# Substitutions in a minibinder against a PqqD family protein

The target is a PqqD family protein from Microbacterium.

Target sequence: MSGGRGFPLRLSANVVWTKTGDVVYVANAAGAHPFVLRALEGTAATIWEMLQDGPTEQALFSRIAKAYGVDPEAVIPEVRQFLADLRVGNLLAHDG

Starting minibinder: SSSSSSSSRLFNNFRELPAKVTERVNKAFAKVEKEFEKLAKESEDEEEAQKILKKLKAKALHDIIEEVEEEEQ

This is the structural model for those sequences.
């Protein structure tokens, strides 16, 4: 019933990643060529790790807000844009 | 004192790596896929096979990143 409750965010099926130090290196390895290897740093790397647990959007906003000591409403636009960027890069599954 | 940077840095932490590194990773993934393709044909559990393949690719990626970082020292 609430907007973020019922649908866990999922990484794309062929996403491959590793963390070295505080940097996450990620690629979508699904047969598409060429693919682009990306580095996620700082807050982006932290959010990427939170995504591994398959949270709903609401749970994600709450975890980020708690981790950084900010109001959940303040992070919603930036987090949603980050999720959209991940979808464009085929790193996050479409709406589900 | 700290610099007065934009508060939208969340999106600027998302960068591409050099093409030479990406090419090394792509070649390693292709090699892993070829080796695993034989094993996957014998697997009765496609989901488990895909999990194993992803782990092998993740290891290859990790090893290449470590090599690149050592080369930069």
């Amino acid at each position: 019933m609430s907007g973020g409750r019922g649908f866990p965010l999922r990484l794309s099926a062929n996403v491959v990643w590793t963390k070295t130090g505080d940097v996450v290196y990620v690629a979508n390895a699904a047969g598409a060529h060429p693919f682009v290897l990306r580095a996620l740093e700082g807050t982006a790397a932290t959010i990427w790790e939170m995504l591994q647990d398959g949270p709903t959007e609401q749970a994600l906003f709450s975890r980020i807000a708690k981790a950084y000591g900010v109001d959940p409403e303040a992070v919603i636009p930036e987090v949603r844009q980050f999720l959209a960027d991940l979808r464009v890069g085929n790193l996050l599954a479409h709406d589900g | 004192s700290s610099s007065s940077s934009s508060s939208s840095r969340l999106f600027n932490n998302f960068r591409e790596l050099p093409a030479k590194v990406t090419e090394r990773v792509n070649k390693a993934f292709a090699k892993v896929e070829k080796e695993f393709e034989k094993l996957a044909k014998e697997s009765e559990d496609e989901e488990e096979a895909q999990k194993i393949l992803k782990k092998l690719k993740a290891k290859a990626l990790h090893d290449i990143i470590e090599e690149v970082e050592e080369e930069e020292q």

All structures and binding effects here are computed estimates, and only experiments could confirm them.

## The binder's strand and its flanking loops

Does N13S/L17Y make the starting design a better binder?

Result: No, it is predicted to make a worse one. Binder N13 and L17 form backbone hydrogen bonds with target E41 and L37, respectively, and both bonds disappear. The tyrosine also loses the leucine's contacts with target R38 and A39. The binder's short strand probably loosens at both ends, and the starting design remains the current lead.

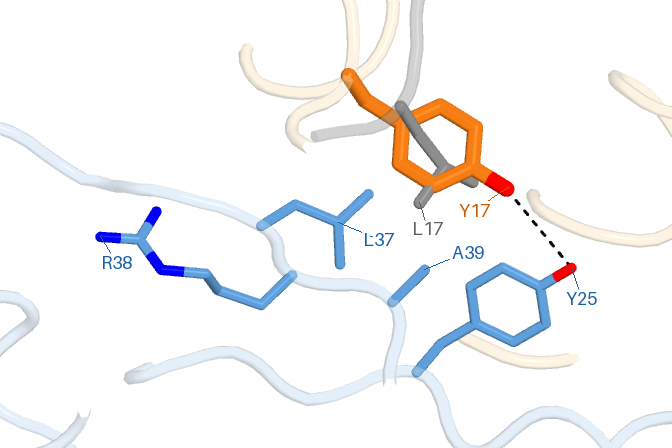
L17Y beside target Y25, L37, R38 and A39, with the old side chain gray, the new one orange and target residues blue. Each close-up shows one of several predicted models, with close polar atoms joined by dashes; a bond that most other predictions lack is treated as absent in the text.

Is L10K/R15W harmful or helpful?

Result: Neither, according to the prediction. Binder L10 rests against target T43, I47 and E78, whereas lysine finds no lasting partner. Binder W15 keeps the backbone bond to target A39 and trades arginine's salt bridge with target E41 for packing. The two effects may be small, or they may cancel.

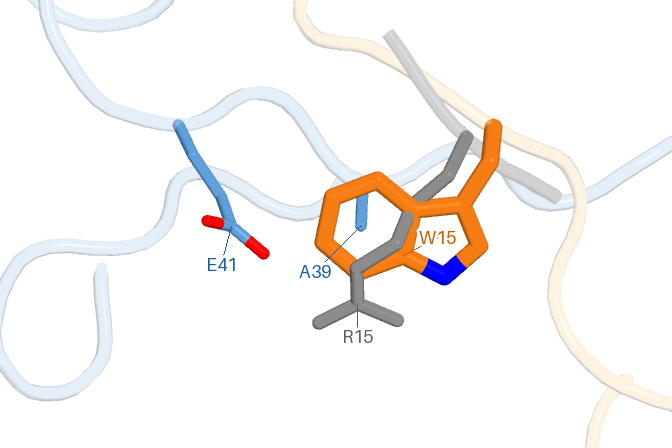
R15W with target A39 and E41.

Relative to the current lead, is the L10W/N13V variant a tighter or a looser binder?

Result: Neither; predicted affinity is about the same. Binder W10 leaves target I47 but reaches Y68, V70 and V75 and adds a backbone hydrogen bond to T43, with no net benefit to the variant. Binder V13 keeps the backbone bond to target E41, which evidently does not require asparagine.

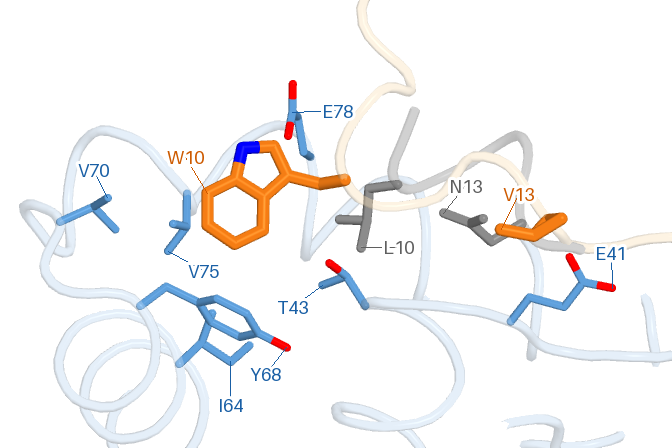
L10W/N13V among target E41, T43, Y68, V70, V75 and E78.

Does F11S/L17Y leave binding better or worse than in the current lead?

Result: Worse, as modelled. Serine gives up binder F11's contacts with target E78, Q81 and F82 and only grazes D85. Binder Y17 keeps its backbone bond to target L37 this time but again loses R38. Two setbacks sharing L17Y suggest that the ring fits poorly, although neither isolates it.

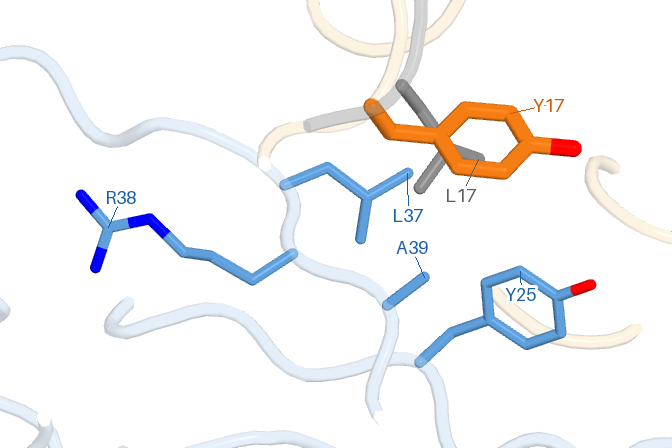
L17Y against target Y25, L37, R38 and A39.

## The helices and strand along the target's sheet

Does T22F/H62I improve the binder?

Result: No, predicted binding is far worse. Binder T22 touches target F35 and L37, while phenylalanine reaches only F35. Nearby, binder L17 loses its backbone bond to target L37. Binder I62 meets target T18 as the histidine did, so the likelier cause is a bulky residue at 22 displacing the neighboring loop.

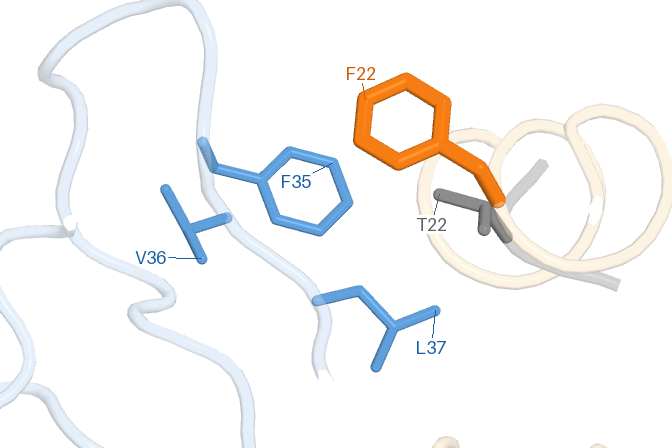
T22F near target F35, V36 and L37.

Does R15N/K54E harm or help?

Result: It harms predicted binding. Binder N15 keeps the backbone bond to target A39 but loses the packing there and the salt bridge to target E41. Binder K54 donates a hydrogen bond to the backbone of target A13; glutamate cannot, and only brushes target N14 and V16. Either loss could matter.

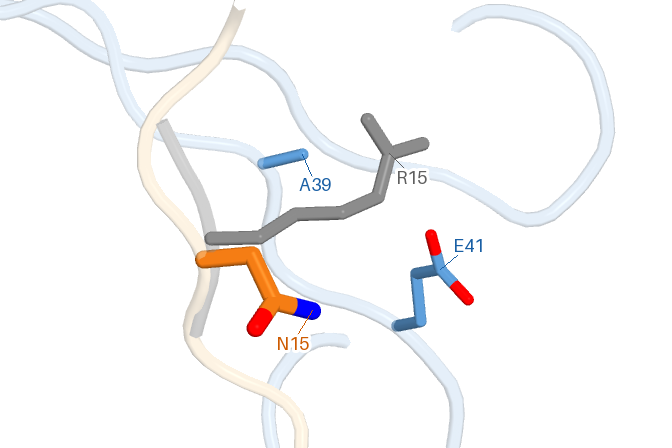
R15N with target A39 and E41.

Is the L10P/R15T variant tighter or looser than the current lead?

Result: Neither; computed affinity roughly matches. Proline retains only a glancing contact with target E78, so binder L10 seems to contribute little in this design. Binder T15 sheds the same contacts with target A39 and E41 as asparagine did, which points toward K54E as the previous variant's problem.

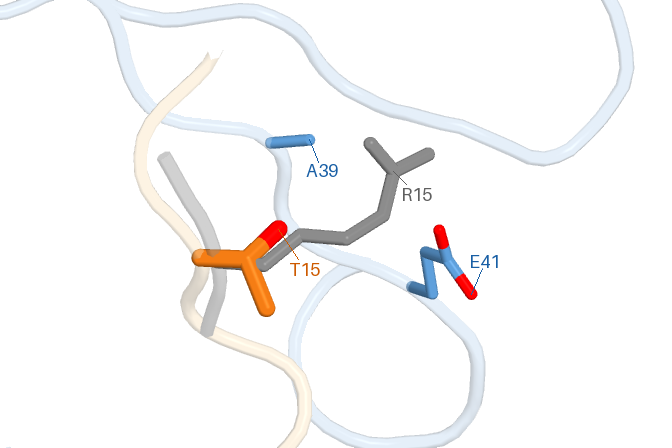
R15T with target A39 and E41.

Is binding better or worse with F29L/K54F?

Result: Worse, by prediction. Binder F29 spans target V16, A29 and F35, but the smaller leucine reaches only F35. Binder F54 exchanges the hydrogen bond to target A13 for packing against target V15 and V16. Elsewhere, binder E16, L17 and L61 lose some packing while N26 and E69 gain hydrogen bonds, so the cause is hard to place.

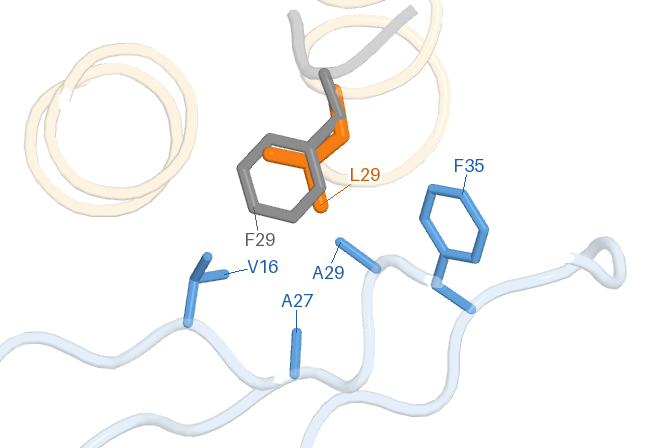
F29L among target V16, A27, A29 and F35.

Does N13Y/L17W make a better binder?

Result: No, a worse one is expected. The backbone bonds from binder positions 13, 15 and 17 to target E41, A39 and L37 all vanish, and binder Y13 hardly meets the target. Large rings at both ends plausibly keep the strand from lying close enough to pair.

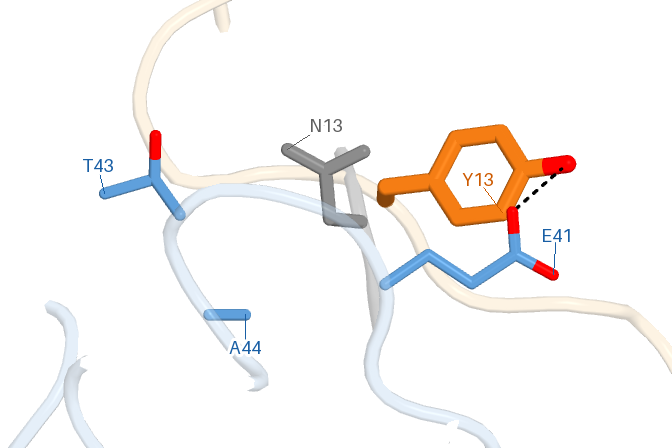
N13Y near target E41, T43 and A44.

Is N26A/L61E harmful or helpful?

Result: Very harmful, the prediction suggests. In the current lead, binder N26 touches target F35, and binder L61 nestles among target V16, W17, T18, Y25 and L37. The variant cannot be placed reliably on the target, so its contacts are unknown. Burying a charge in that largely hydrophobic patch is the likely problem, though N26A may contribute.

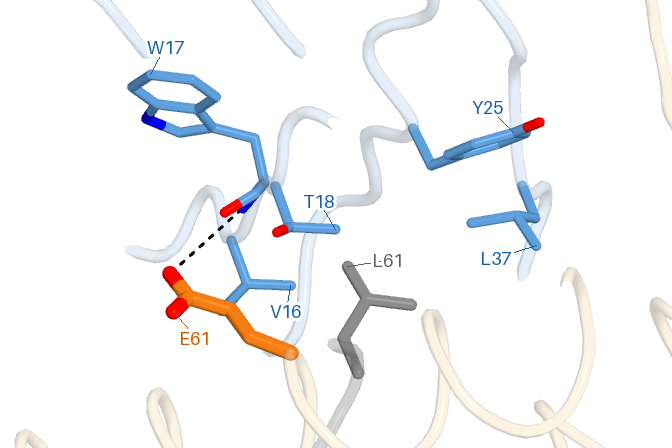
L61E with target V16, W17, T18, Y25 and L37.

Compared with the current lead, does L10I/R15F bind more tightly or more loosely?

Result: Neither; modelled affinity is similar. Binder I10 keeps target E78 but loses T43 and I47. Binder F15 preserves the backbone bond to target A39 and lies against A39 and E41. Once again, the salt bridge appears dispensable.

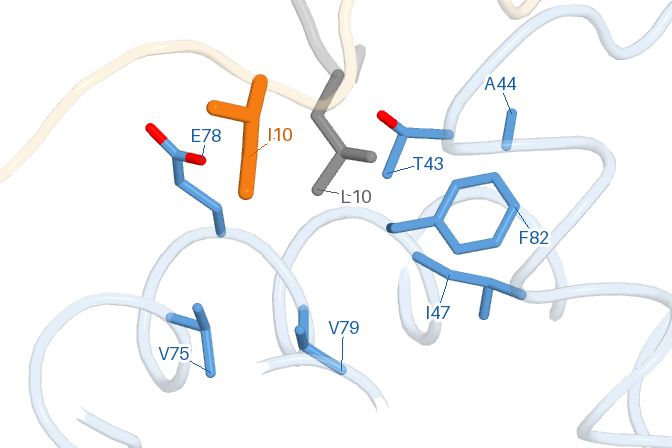
L10I near target T43, I47, E78 and F82.

Does R15Y/N26Y leave the binder holding the target better or worse?

Result: Better, as predicted affinity goes, and this variant becomes the current lead. Binder Y15 keeps the backbone bond to target A39, lies against A39 and E41, and hydrogen-bonds to E41. Binder Y26 contacts target F35, as asparagine did, but offers an aromatic surface. Binder V25 also gains contact with target L37, and binder E69 bonds to target Y25. Combining a ring with a hydrogen-bonding hydroxyl may suit position 15, but either tyrosine could be responsible.

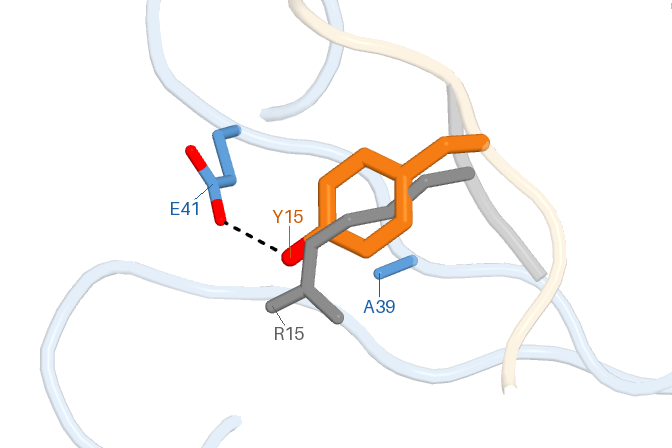
R15Y with target A39 and E41.

Does F29L/E66L improve on the current lead?

Result: No, it is predicted to be about equal. Binder L29 again loses target V16 and A29, while binder L66 skims target T20, where glutamate made no stable contact. The ring at binder position 29 seems replaceable in this setting, so the earlier F29L/K54F setback cannot simply be assigned to F29L.

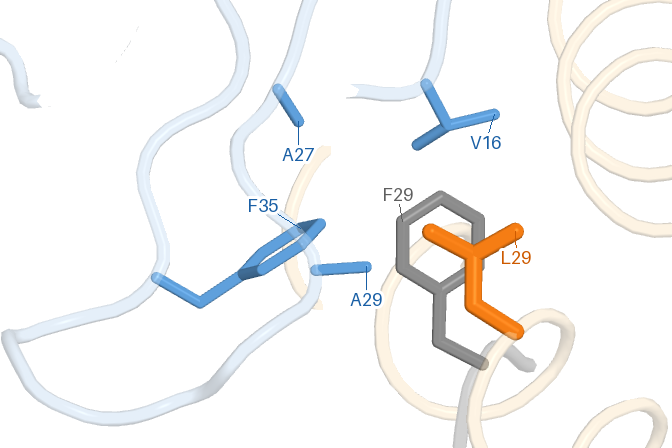
F29L beside target V16, A27, A29 and F35.

## The N-terminal loop, the strand and the second helix

Is F11W/N13T a help or a harm?

Result: Neither, as computed. Binder F11 has no persistent target contact in the current lead, whereas tryptophan reaches target T43, I47 and E78 and hydrogen-bonds to E78. Binder T13 keeps the backbone pairing with target E41 and adds another bond to that backbone. The contacts do not explain why these additions bring no gain.

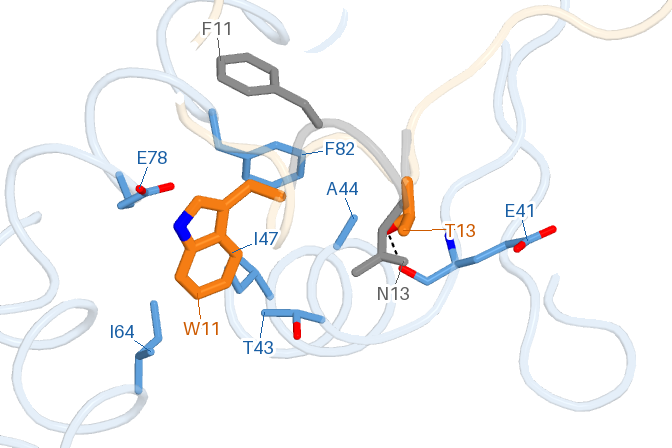
F11W/N13T among target E41, T43, I47, E78 and F82.

Relative to the current lead, is the F11S/K54L variant tighter or looser?

Result: Tighter, by prediction, so both substitutions join R15Y/N26Y in the current lead. Binder L54 replaces lysine's bond to target A13 with packing against target N14 and V16, and binder Q50 gains a hydrogen bond to target N14. Binder position 11 makes no lasting contact before or after, but neighboring L10 now reaches target F82. These gains apparently outweigh binder L17's lost contacts with target R38 and A39. A compact hydrophobic residue beside target V16 is a plausible reason, although F11S may share the credit.

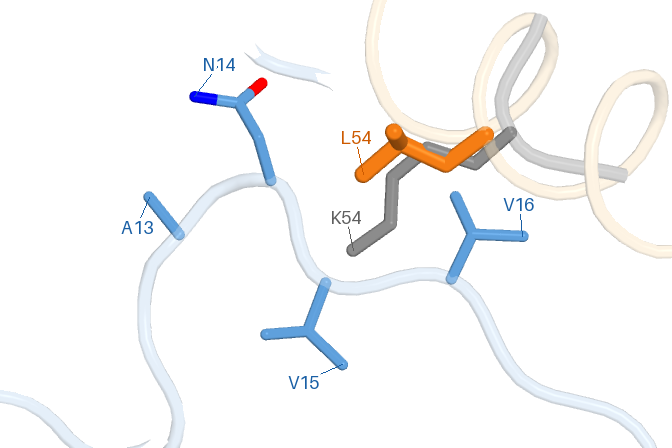
K54L beside target A13, N14, V15 and V16.

Does Y15Q/K57I leave binding better or worse?

Result: Far worse, as modelled. Binder Q15 keeps only the backbone bond to target A39, losing tyrosine's packing and its hydrogen bond to target E41. Binder I57 touches target V16 and A29 as lysine did, but binder L61 loses target L37. Both the missing ring and a β-branched residue in the helix could contribute.

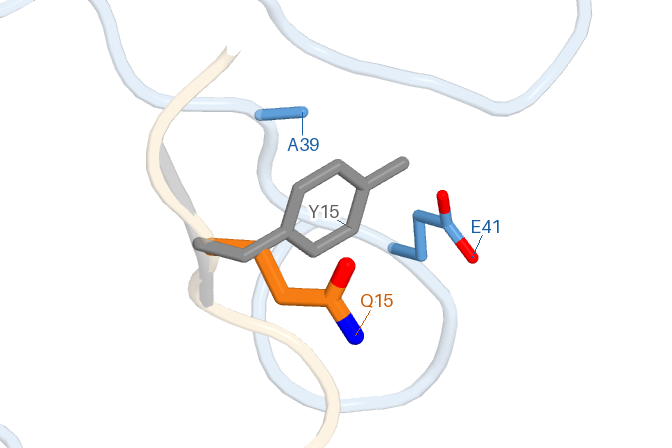
Y15Q with target A39 and E41.

Does V25F/K57Q make this a better binder?

Result: No, it is expected to be a much worse one. Binder F25 contacts target F35 and L37 just as valine did, while binder Q57 scarcely reaches target V16 and A29. Lysine's long aliphatic stem may cover that patch better, or the added ring may crowd the interface. Both variants that replace binder K57 fare very badly, but neither changes it alone.

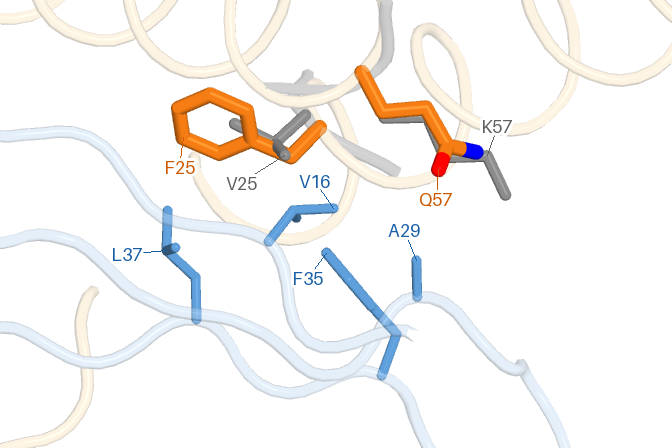
V25F/K57Q with target V16, A29, F35 and L37.

Is F14M/E16V harmful or helpful?

Result: Neither, the prediction indicates. Binder M14 keeps phenylalanine's contacts with target R38, L40, F82 and D85 but misses L86 and L91. Binder V16 still touches target V36, without the salt bridge that glutamate makes to target R38 in the current lead. Binder L17 regains target R38 and A39, perhaps compensating.

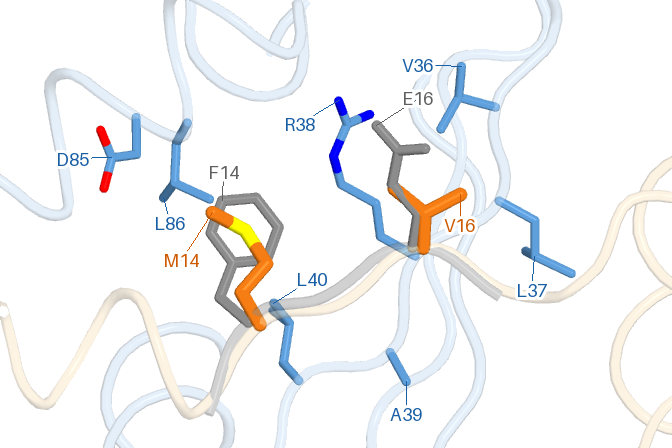
F14M/E16V among target V36, R38, L40, D85 and L86.

Is the L10P/N13T variant a tighter or a looser binder than the current lead?

Result: Looser, as computed. Binder L10 now lies against target T43, A44, I47, E78 and F82, and proline gives up all of this. Binder T13 preserves the backbone bond to target E41. L10P was tolerated earlier alongside R15T, so the leucine may matter more now that it is more fully engaged.

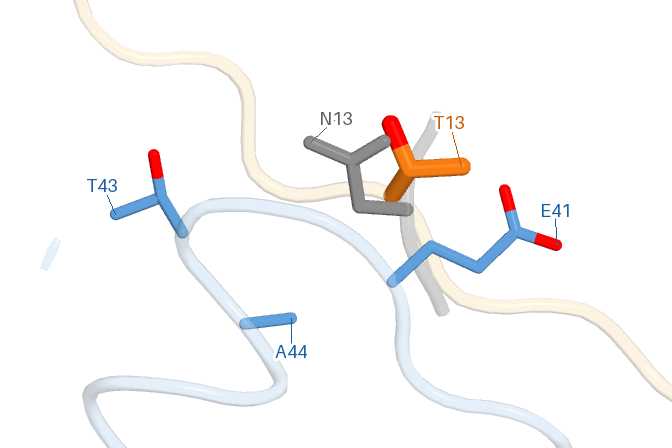
N13T near target E41, T43 and A44.

## The whole interface

The best design carries F11S/R15Y/N26Y/K54L and is predicted to bind far better than the starting design.

Final sequence: SSSSSSSSRLSNNFYELPAKVTERVYKAFAKVEKEFEKLAKESEDEEEAQKILLKLKAKALHDIIEEVEEEEQ

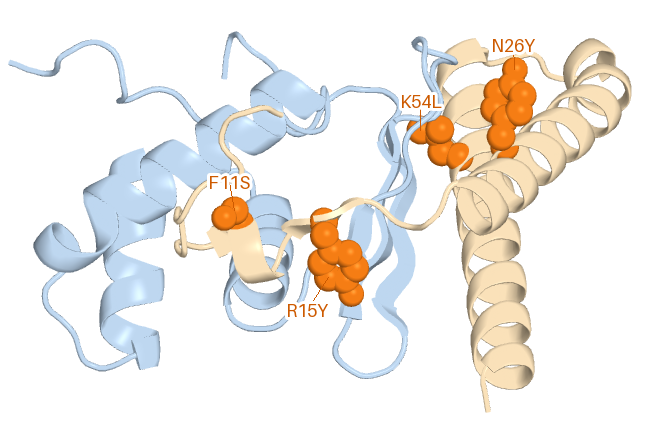
The final complex, with the target pale blue, the binder pale orange and the side chains changed from the start as orange spheres.

The predictions favor a binder whose backbone at positions 13, 15 and 17 pairs with target E41, A39 and L37. Asparagine, valine and threonine all preserve that pairing at 13. Position 15 tolerates several side chains, with tyrosine offering both packing and a hydrogen bond to target E41. Leucine appears to suit 17, since every variant with a ring there fares worse. Alongside, binder L10 and a large hydrophobic residue at 14 cover the target's helices around F82.

On the binder's helices, the predictions favor nonpolar contact with target V16, Y25, F35 and L37. Binder L61 sits at the center, supported by compact T22 and V25, aromatic Y26, phenylalanine or leucine at 29, leucine at 54 and the long stem of K57. They argue against a charge at 61, glutamate or phenylalanine at 54, bulky rings at 22 or 25, replacing K57, and proline in place of a well-packed L10. Because the substitutions come in pairs, each of these single-position preferences remains an inference.